# Mutating a minibinder against an actinomycete SCP domain

The target is an SCP domain-containing protein from an Actinomycetes bacterium, and the sequence here may be just one domain of it.

Target sequence: MFAALNLTRFRTSAAATAAAGALALGLPAAAAAHACAGADSNPNASSLKVVKRAAVCLLNKRRHAHGLGSFHDNGDLDHASGGHARDMAANHYFAHGDFVGRIRSSNYLNGAQGWSVGENIAWGSSTYATPRHIVYAWMHSPPHRANILNGSFTDIGIGIARGAPVGGVGDGATYVTDFGRRG

The site includes an exposed strand edge from Trp115 to Trp123, flanked by His96, Phe99 and Val100 and by a helical stretch from His133 to Leu149. The 67-residue minibinder lays its fourth strand along that edge, with a helix and an acidic tail nearby.

Starting binder: MKVTVNENDEVFFEAPVKVIRTKDGNLIPFSSITVFGKSGSDEEQEEEIEDYLELLADDDDDDDELE

Here is the predicted structure of the unmutated complex.
Amino acid sequence: MFAALNLTRFRTSAAATAAAGALALGLPAAAAAHACAGADSNPNASSLKVVKRAAVCLLNKRRHAHGLGSFHDNGDLDHASGGHARDMAANHYFAHGDFVGRIRSSNYLNGAQGWSVGENIAWGSSTYATPRHIVYAWMHSPPHRANILNGSFTDIGIGIARGAPVGGVGDGATYVTDFGRRG
Amino acid sequence: MKVTVNENDEVFFEAPVKVIRTKDGNLIPFSSITVFGKSGSDEEQEEEIEDYLELLADDDDDDDELE
């Protein structure tokens, strides 16, 4: 039996704006904005390979800013996340469904003695479905931000499907990121 | 946030679907789930969950400065 979750802890917000980031004098803001190639690419007008790479680049930049290492791309998580993104876009639903079942079916958890996994999903229409907009949205949501900044997660898979997970939207894109730790 | 524990002591944290409005006024719907499976001990699982709960409570929003 698990001990009860302790939800009464308080954390002091470290609102220490790193003036060093603003004091990166000589680095124009435009150069920093272009560090992840494809970050502003529309999934309906650009290669999905470019858009996926941009999304992972953006997620890793957020982790580095918090002192974390980069995620390692994992083919099993790519398979699971890709399948889910396509399924939601094709069948017009937006939910995690049997998330752990998909992860097990990908073989990611085969032989694992310990594990934890997470999934962020999102969609947007047209020019608001760029990697930059999606990652921005996730970072402004505590449970999504917690998955991205989880120091235990070492592995990532990403799936992006053209198409919204609702009917009547012709220019959307659906994103799935799966995160994991094994052993 | 919905929290459940199944018969295998796997602990599920599932957030409801949320929508954020971008600065341009457009909407991005999103959702998340996190599942803590087997660990070496109950104490290790509890510690991982505690770390996750601390991340959930963290209101540090300075990471926008890195976009």
């Amino acid at each position: 039996m698990f001990a009860a979750l302790n939800l009464t802890r308080f954390r002091t917000s470290a609102a220490a704006t790193a003036a060093a980031g603003a004091l990166a004098l000589g680095l124009p803001a435009a150069a920093a904005a272009h560090a992840c190639a494809g970050a502003d690419s529309n999934p309906n007008a650009s290669s999905l390979k470019v858009v996926k790479r941009a999304a992972v680049c953006l997620l890793n930049k957020r982790r580095h800013a918090h002192g974390l290492g980069s995620f390692h791309d994992n083919g099993d998580l790519d398979h699971a996340s890709g399948g889910h993104a396509r399924d939601m876009a094709a069948n017009h639903y937006f939910a995690h469904g049997d998330f752990v079942g998909r992860i097990r079916s990908s073989n990611y958890l085969n032989g694992a003695q310990g594990w934890s996994v997470g999934e962020n999903i999102a969609w947007g229409s047209s020019t608001y479905a760029t990697p930059r907009h999606i990652v921005y949205a996730w970072m402004h949501s505590p449970p999504h931000r917690a998955n991205i900044l989880n120091g235990s997660f070492t592995d990532i898979g990403i799936g992006i499907a053209r198409g919204a997970p609702v009917g009547g939207v012709g220019d959307g894109a659906t994103y799935v990121t799966d995160f994991g730790r094994r052993g | 946030m919905k929290v459940t524990v199944n018969e295998n002591d796997e602990v599920f944290f599932e957030a409801p679907v949320k929508v954020i409005r971008t600065k341009d006024g457009n909407l991005i719907p999103f959702s998340s789930i996190t599942v803590f499976g087997k660990s070496g001990s109950d104490e290790e699982q509890e510690e991982e969950i505690e770390d996750y709960l601390e991340l959930l409570a963290d209101d540090d929003d300075d990471d926008d400065e890195l976009e």

Every structure and every effect on binding below comes from computation, not experiment. Each candidate is compared with the parent, the best design up to that point. Residues numbered above 67 are the target's, and the rest are the binder's unless stated otherwise.

## Gln38 and Asp48

Q: With glutamine in place of Lys38 and aspartate in place of Glu48, does the binder gain or lose affinity?

A: It loses predicted affinity. Position 38, on the fourth strand, gives up its backbone hydrogen bond to Trp115. In the helix, the shorter Asp48 keeps the salt bridge to Arg181 but no longer reaches Ser116 or Ser152. Either loss could be responsible.

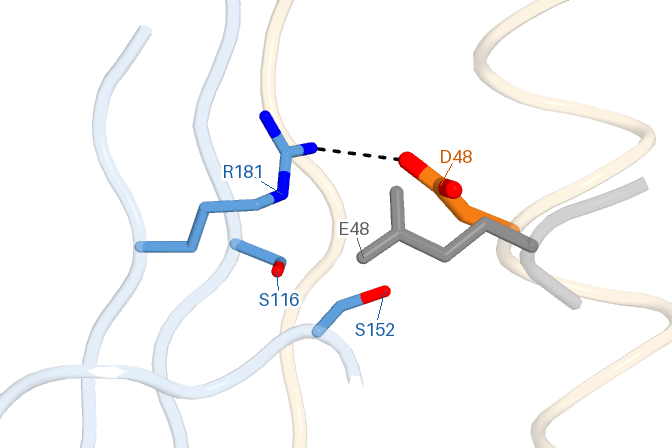
Aspartate in place of Glu48 near Ser116, Ser152 and Arg181, with the old side chain gray, the new one orange and target residues blue. Here and below, any dashes link polar atoms that lie close in one sampled model; a bond that most other predictions lack is treated as absent in the text.

## Arg10, Leu17 and Gly30

Q: Do arginine in place of Glu10, leucine in place of Val17 and glycine in place of Phe30 strengthen binding?

A: No, predicted binding weakens sharply, and no reliable pose emerges. In the parent, Phe30 nestles among Ala122, Ala137, Trp138, Ser141 and His144, a space glycine cannot fill. Arginine would also put a positive charge where Glu10 pairs with Arg104. Both are plausible causes, though the change to Val17, beside Phe94, may contribute.

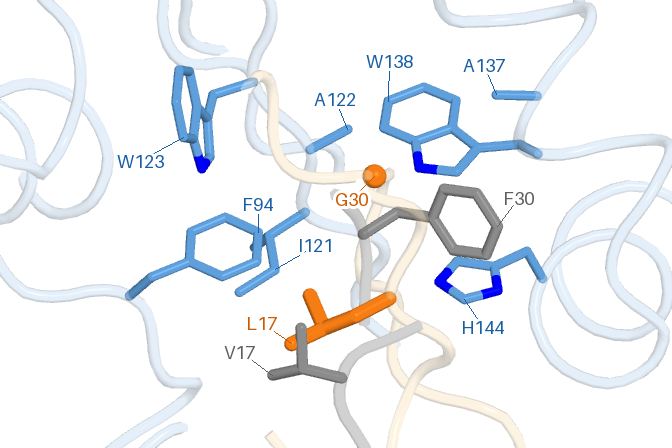
Gly30 and Leu17, laid onto the parent's pose, with Phe94, Ala122, Trp138 and His144.

## Ile29 and Gln31

Q: Is affinity likely to rise or fall with isoleucine in place of Pro29 and glutamine in place of Ser31?

A: Likely neither; predicted affinity holds. Both strand positions keep their backbone bonds, to Trp123 and Ile121 respectively. Ile29 adds contact with Phe94, while Gln31 loses serine's hydrogen bond to His96. The changes may offset each other, or both may be minor.

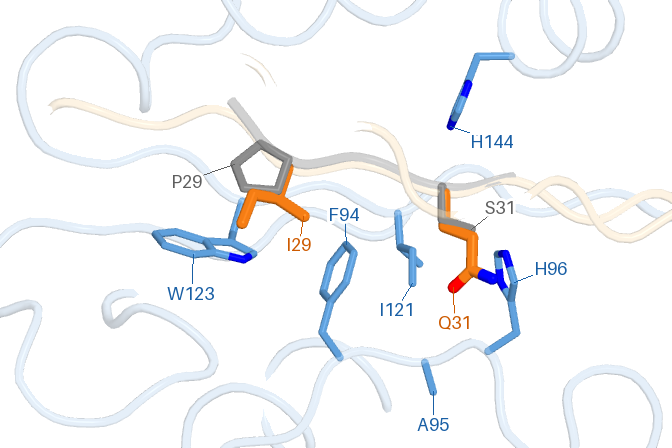
Gln31 and Ile29 near Phe94, His96, Ile121 and Trp123.

## Asn28, Ile29 and Ile55

Q: What happens to affinity with asparagine in place of Ile28 and isoleucine in place of both Pro29 and Leu55?

A: It drops in the prediction. Ile29 again reaches Phe94, and Ile55 keeps leucine's partners. Suspicion falls on polar Asn28, which trades contact with His133, Ile134 and Ala137 for contact and a hydrogen bond with Tyr128.

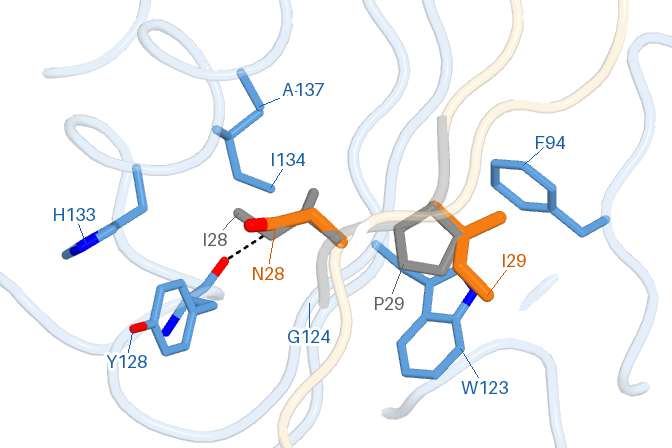
Asn28 and Ile29 with Trp123, Tyr128, His133, Ile134 and Ala137.

## Val36 and Leu63

Q: Do valine in place of Phe36 and leucine in place of Asp63 tighten binding?

A: No, modelled binding weakens. The smaller Val36 only grazes Ser116, which phenylalanine rests against. In the tail, Leu63 meets His140, but the backbone hydrogen bond to the target's Arg62 disappears, as does Asp58's salt bridge to Arg145.

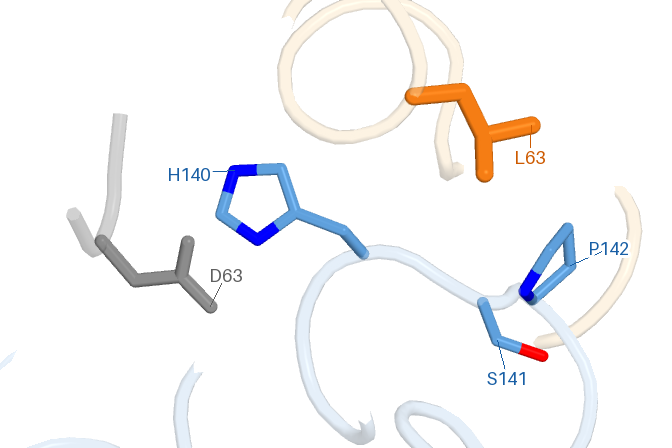
Leu63 near His140, Ser141 and Pro142, with the old binder laid onto the new pose.

## Ser18, Gln28 and Asp31

Q: Is a gain or loss likely from serine in place of Lys18, glutamine in place of Ile28 and aspartate in place of Ser31?

A: A large loss is predicted. Gln28 swaps hydrophobic contacts for hydrogen bonds to the backbone of Trp123 and Tyr128. Asp31 loses the hydrogen bond to His96 and brings a charge against Ile121, which is probably costly. Ser18 merely brushes the target.

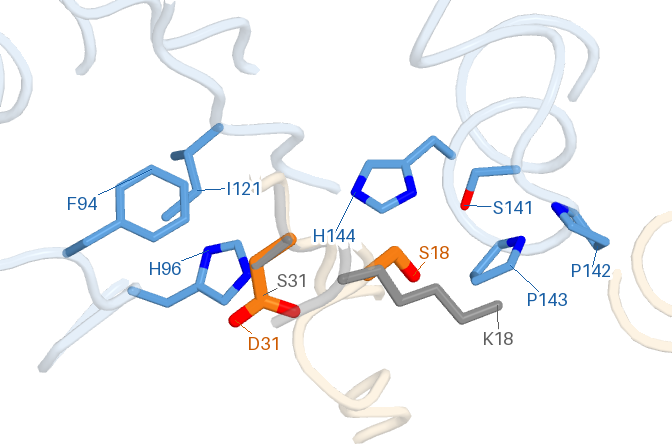
Asp31 and Ser18 near His96, Ile121, Ser141 and His144.

## Lys50 and Asp67

Q: Does the binder gain or lose affinity with lysine in place of Glu50 and aspartate in place of Glu67?

A: Neither; computed affinity is conserved. Helix position 50 has no steady target contact either way. The terminal acid switches its salt bridge from Arg132 to the target's Arg62 and touches Tyr136, suggesting the tail has interchangeable partners.

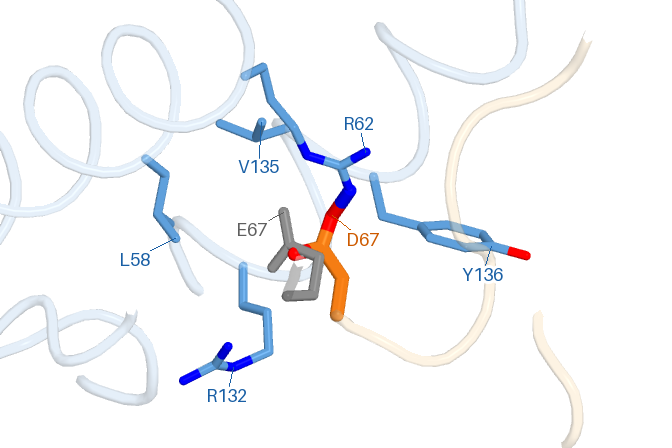
Asp67 with the target's Arg62, Arg132 and Tyr136.

## Ser30, Tyr32 and Ser48

Q: Is binding stronger with serine in place of both Phe30 and Glu48, and tyrosine in place of Ser32?

A: No, it is predicted to be far weaker, and the pose is uncertain. The mutations remove Phe30's ring and the acid that pairs with Arg181. Tyrosine may also crowd the spot where little Ser32 meets Pro143 and His144.

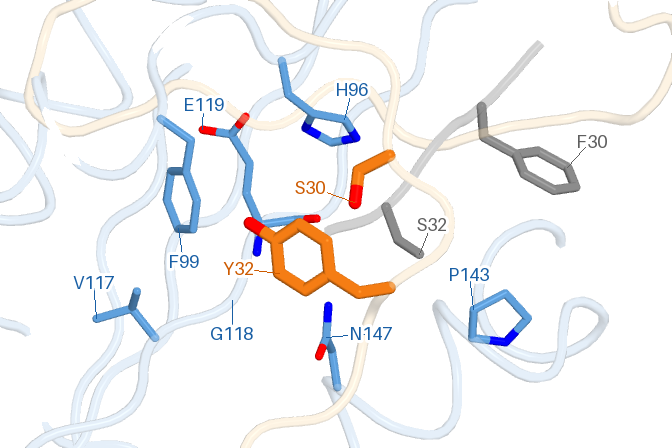
Tyr32 and Ser30, laid onto the parent's pose, with His96, Phe99, Glu119 and Pro143.

## Leu35 and Ser64

Q: Should leucine in place of Val35 and serine in place of Asp64 raise or lower affinity?

A: They lower it greatly in the model. Leu35 keeps the backbone bond to Val117 but loses Phe99, and neighboring Phe12 loses Val100, so valine's compact shape may fit this hydrophobic patch better. Ser64 also gives up Tyr136 and a salt bridge to the target's Arg62.

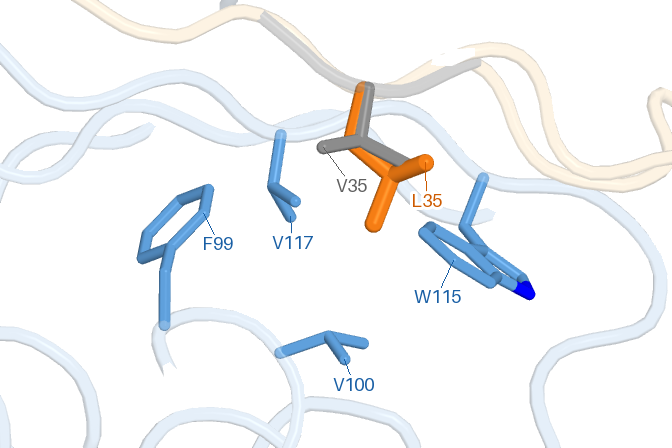
Leu35 among Phe99, Val100, Trp115 and Val117.

## Pro48, Ile55 and Gln66

Q: How does affinity respond to proline in place of Glu48, isoleucine in place of Leu55 and glutamine in place of Leu66?

A: Predicted affinity falls steeply, with no trustworthy pose. Proline cannot pair with Arg181 and tends to disrupt helices, making it the leading suspect. Ile55 preserved its contacts in an earlier candidate, and Leu66 hardly meets the target in the parent.

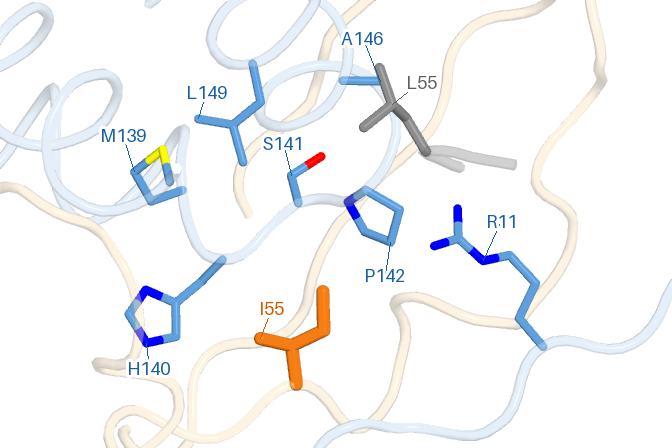
Ile55, laid onto the parent's pose, near Pro142, Ala146 and Leu149.

## Asn32, Gln55 and Phe56

Q: Do asparagine in place of Ser32, glutamine in place of Leu55 and phenylalanine in place of Leu56 improve binding?

A: No, computed binding weakens. Asn32 adds hydrogen bonds to Asn120 and the Pro143 backbone, and Phe56 reaches Pro142. But polar Gln55 loses Leu149 and Asn150, keeping only Ala146, and two tail salt bridges go. Those losses may outweigh the gains.

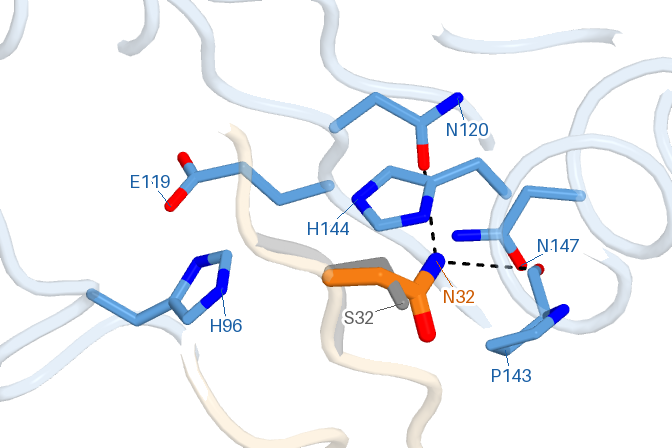
Asn32 with His96, Asn120, Pro143 and His144.

## Ser20, Glu31 and Ser60

Q: Is affinity likely to rise or fall with serine in place of both Ile20 and Asp60, and glutamate in place of Ser31?

A: The prediction is a fall. Ser20 leaves Ala137 and His140, and position 60 loses its backbone bond to Arg145. Glu31 reaches Phe94 but drops the hydrogen bond to His96. Since similarly sized glutamine was tolerated without that bond, the charge may be a problem.

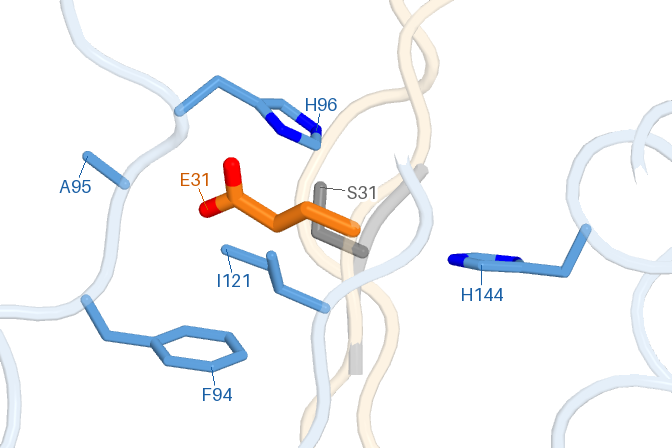
Glu31 near Phe94, His96, Ile121 and His144.

## Phe62 and Glu63

Q: Is affinity gained or lost with phenylalanine in place of Asp62 and glutamate in place of Asp63?

A: Neither; modelled affinity stays about level. Phe62 finds Met139 and His140, where aspartate had no steady partner, while position 63 loses its backbone bond to the target's Arg62. The tail seems to trade one modest contact for another.

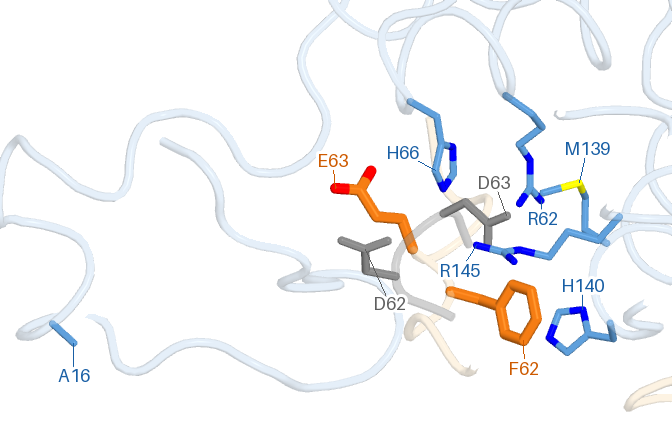
Phe62 and Glu63 near the target's Arg62, Met139, His140 and Arg145.

## Ser18 and Leu40

Q: Do serine in place of Lys18 and leucine in place of Gly40 bring about stronger binding?

A: Yes, stronger binding is predicted, and this candidate becomes the parent. Leu40, in the loop after the fourth strand, rests against Gln113, which glycine does not steadily touch. That may extend the interface, though Ser18 could help without any lasting contact. The gain comes despite losing Glu67's salt bridge to Arg132.

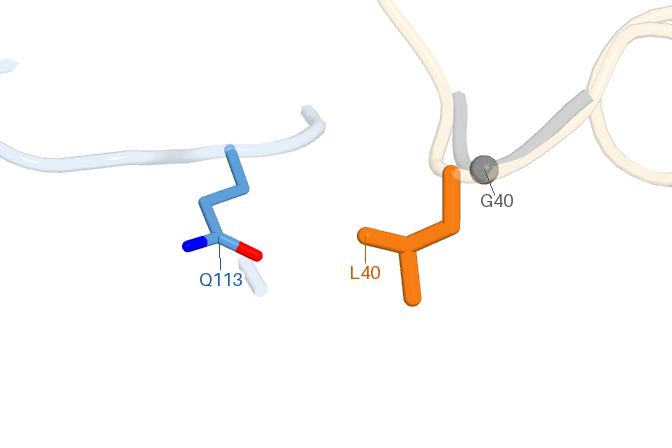
Leucine in place of Gly40 beside Gln113.

## Trp10, Ala38 and Gln65

Q: Is a gain or loss likely from tryptophan in place of Glu10, alanine in place of Lys38 and glutamine in place of Glu65?

A: A large loss is expected. Trp10 touches Val100, Arg104 and Trp115 but cannot form glutamate's salt bridge. Like glutamine before it, Ala38 loses the backbone bond to Trp115, hinting that lysine helps seat the strand's end. Position 65 has no steady contact either way.

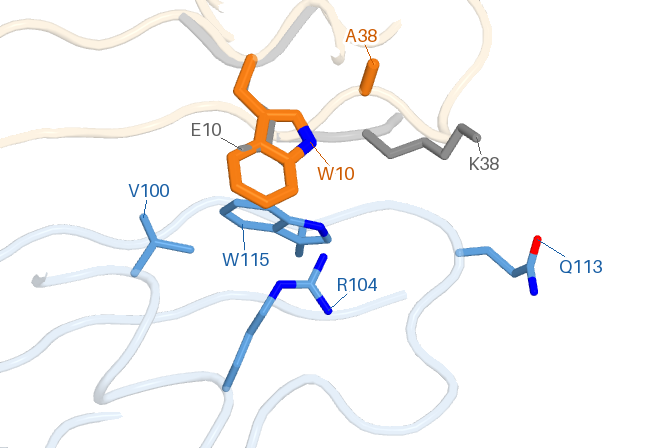
Trp10 and Ala38 with Val100, Arg104, Gln113 and Trp115.

## Trp26 and Leu36

Q: Does the binder gain or lose affinity with tryptophan in place of Asn26 and leucine in place of Phe36?

A: It loses a great deal of predicted affinity, and the contacts do not explain why. Trp26 lies against Tyr128 as asparagine does, and position 36 only skims Trp115 and Ser116 in both this candidate and its parent.

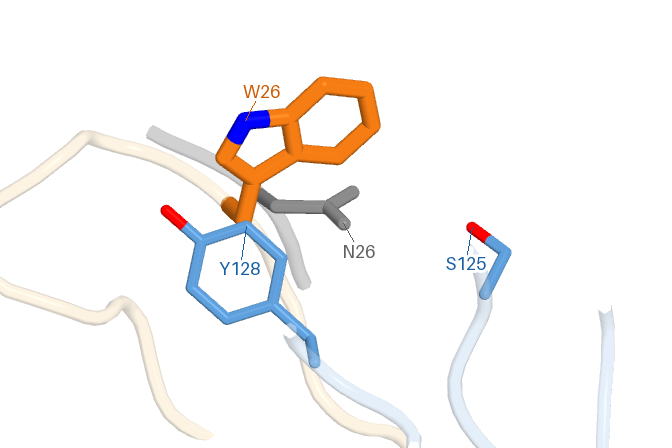
Trp26 near Ser125 and Tyr128.

## Phe18, Val29 and Leu33

Q: Do phenylalanine in place of Ser18, valine in place of Pro29 and leucine in place of Ile33 strengthen binding?

A: Yes, modelled binding strengthens, and all three carry forward. Phe18 brings the third strand into contact with Pro143 and His144. Val29 adds Phe94, and nearby Leu27 gains backbone bonds to Ser125. Leu33 keeps His96, Phe99 and its backbone bonds, though its side chain leaves Glu119. Ile29 also reached Phe94 in candidates that did not improve, so that contact alone may not explain the gain.

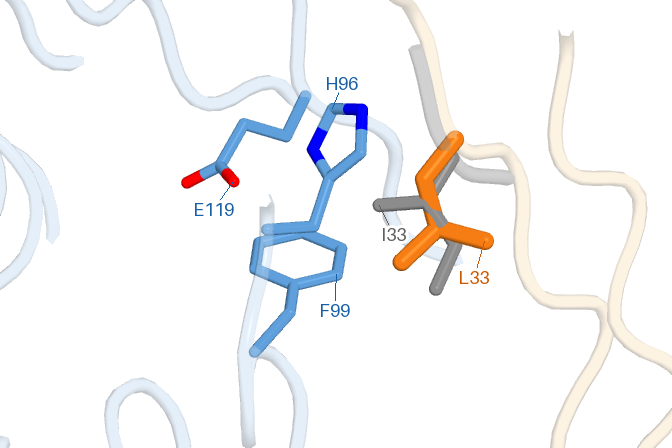
Leu33 with His96, Phe99 and Glu119.

## Lys10, Trp31 and Ser67

Q: Should lysine in place of Glu10, tryptophan in place of Ser31 and serine in place of Glu67 raise or lower affinity?

A: They lower predicted affinity sharply, leaving no dependable pose. Lysine would face the like charge of Arg104, and tryptophan may be too bulky between His96 and Ile121. Glu67 scarcely contacts the target in the parent, so it is a less likely cause.

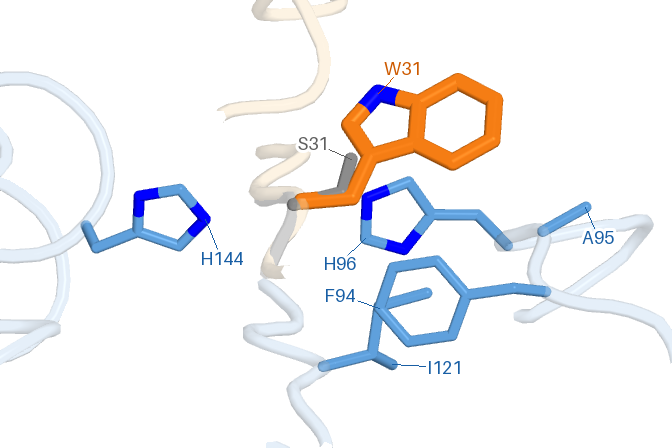
Trp31, laid onto the parent's pose, near Phe94, His96, Ile121 and His144.

## The resulting design

The best design carries Phe18, Val29, Leu33 and Leu40. It is predicted to bind better than the start, with a confidently modelled interface, although Leu40 no longer shows a steady contact with Gln113.

Final binder: MKVTVNENDEVFFEAPVFVIRTKDGNLIVFSSLTVFGKSLSDEEQEEEIEDYLELLADDDDDDDELE

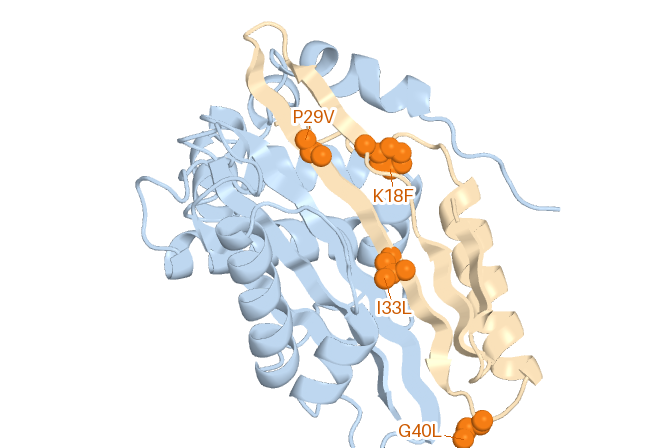
The whole final complex, with the target pale blue, the binder pale orange and side chains that differ from the start as orange spheres.

## What this target wants

Every candidate combines mutations, so preferences at single positions are inferences. The predictions favor a strand paired along the target's edge from Trp115 to Ser125. Along it, they favor a hydrophobic residue at 28, valine at 29, phenylalanine at 30 beside Trp138, serine or glutamine at 31, leucine at 33, valine at 35 against Phe99 and Val100, and lysine at 38.

Around that strand, they favor Glu10 facing Arg104, Glu48 facing Arg181, Leu55 against Leu149, Phe18 against Pro143 and His144, and possibly Leu40. The acidic tail tolerates some changes at 62, 63 and 67.

The predictions disfavor replacing either of those glutamates, shrinking Phe30, putting polar residues at 28 or 55, and placing an acid or tryptophan at 31. Candidates that alter Asn26 or Phe36 also fare poorly, for less clear reasons.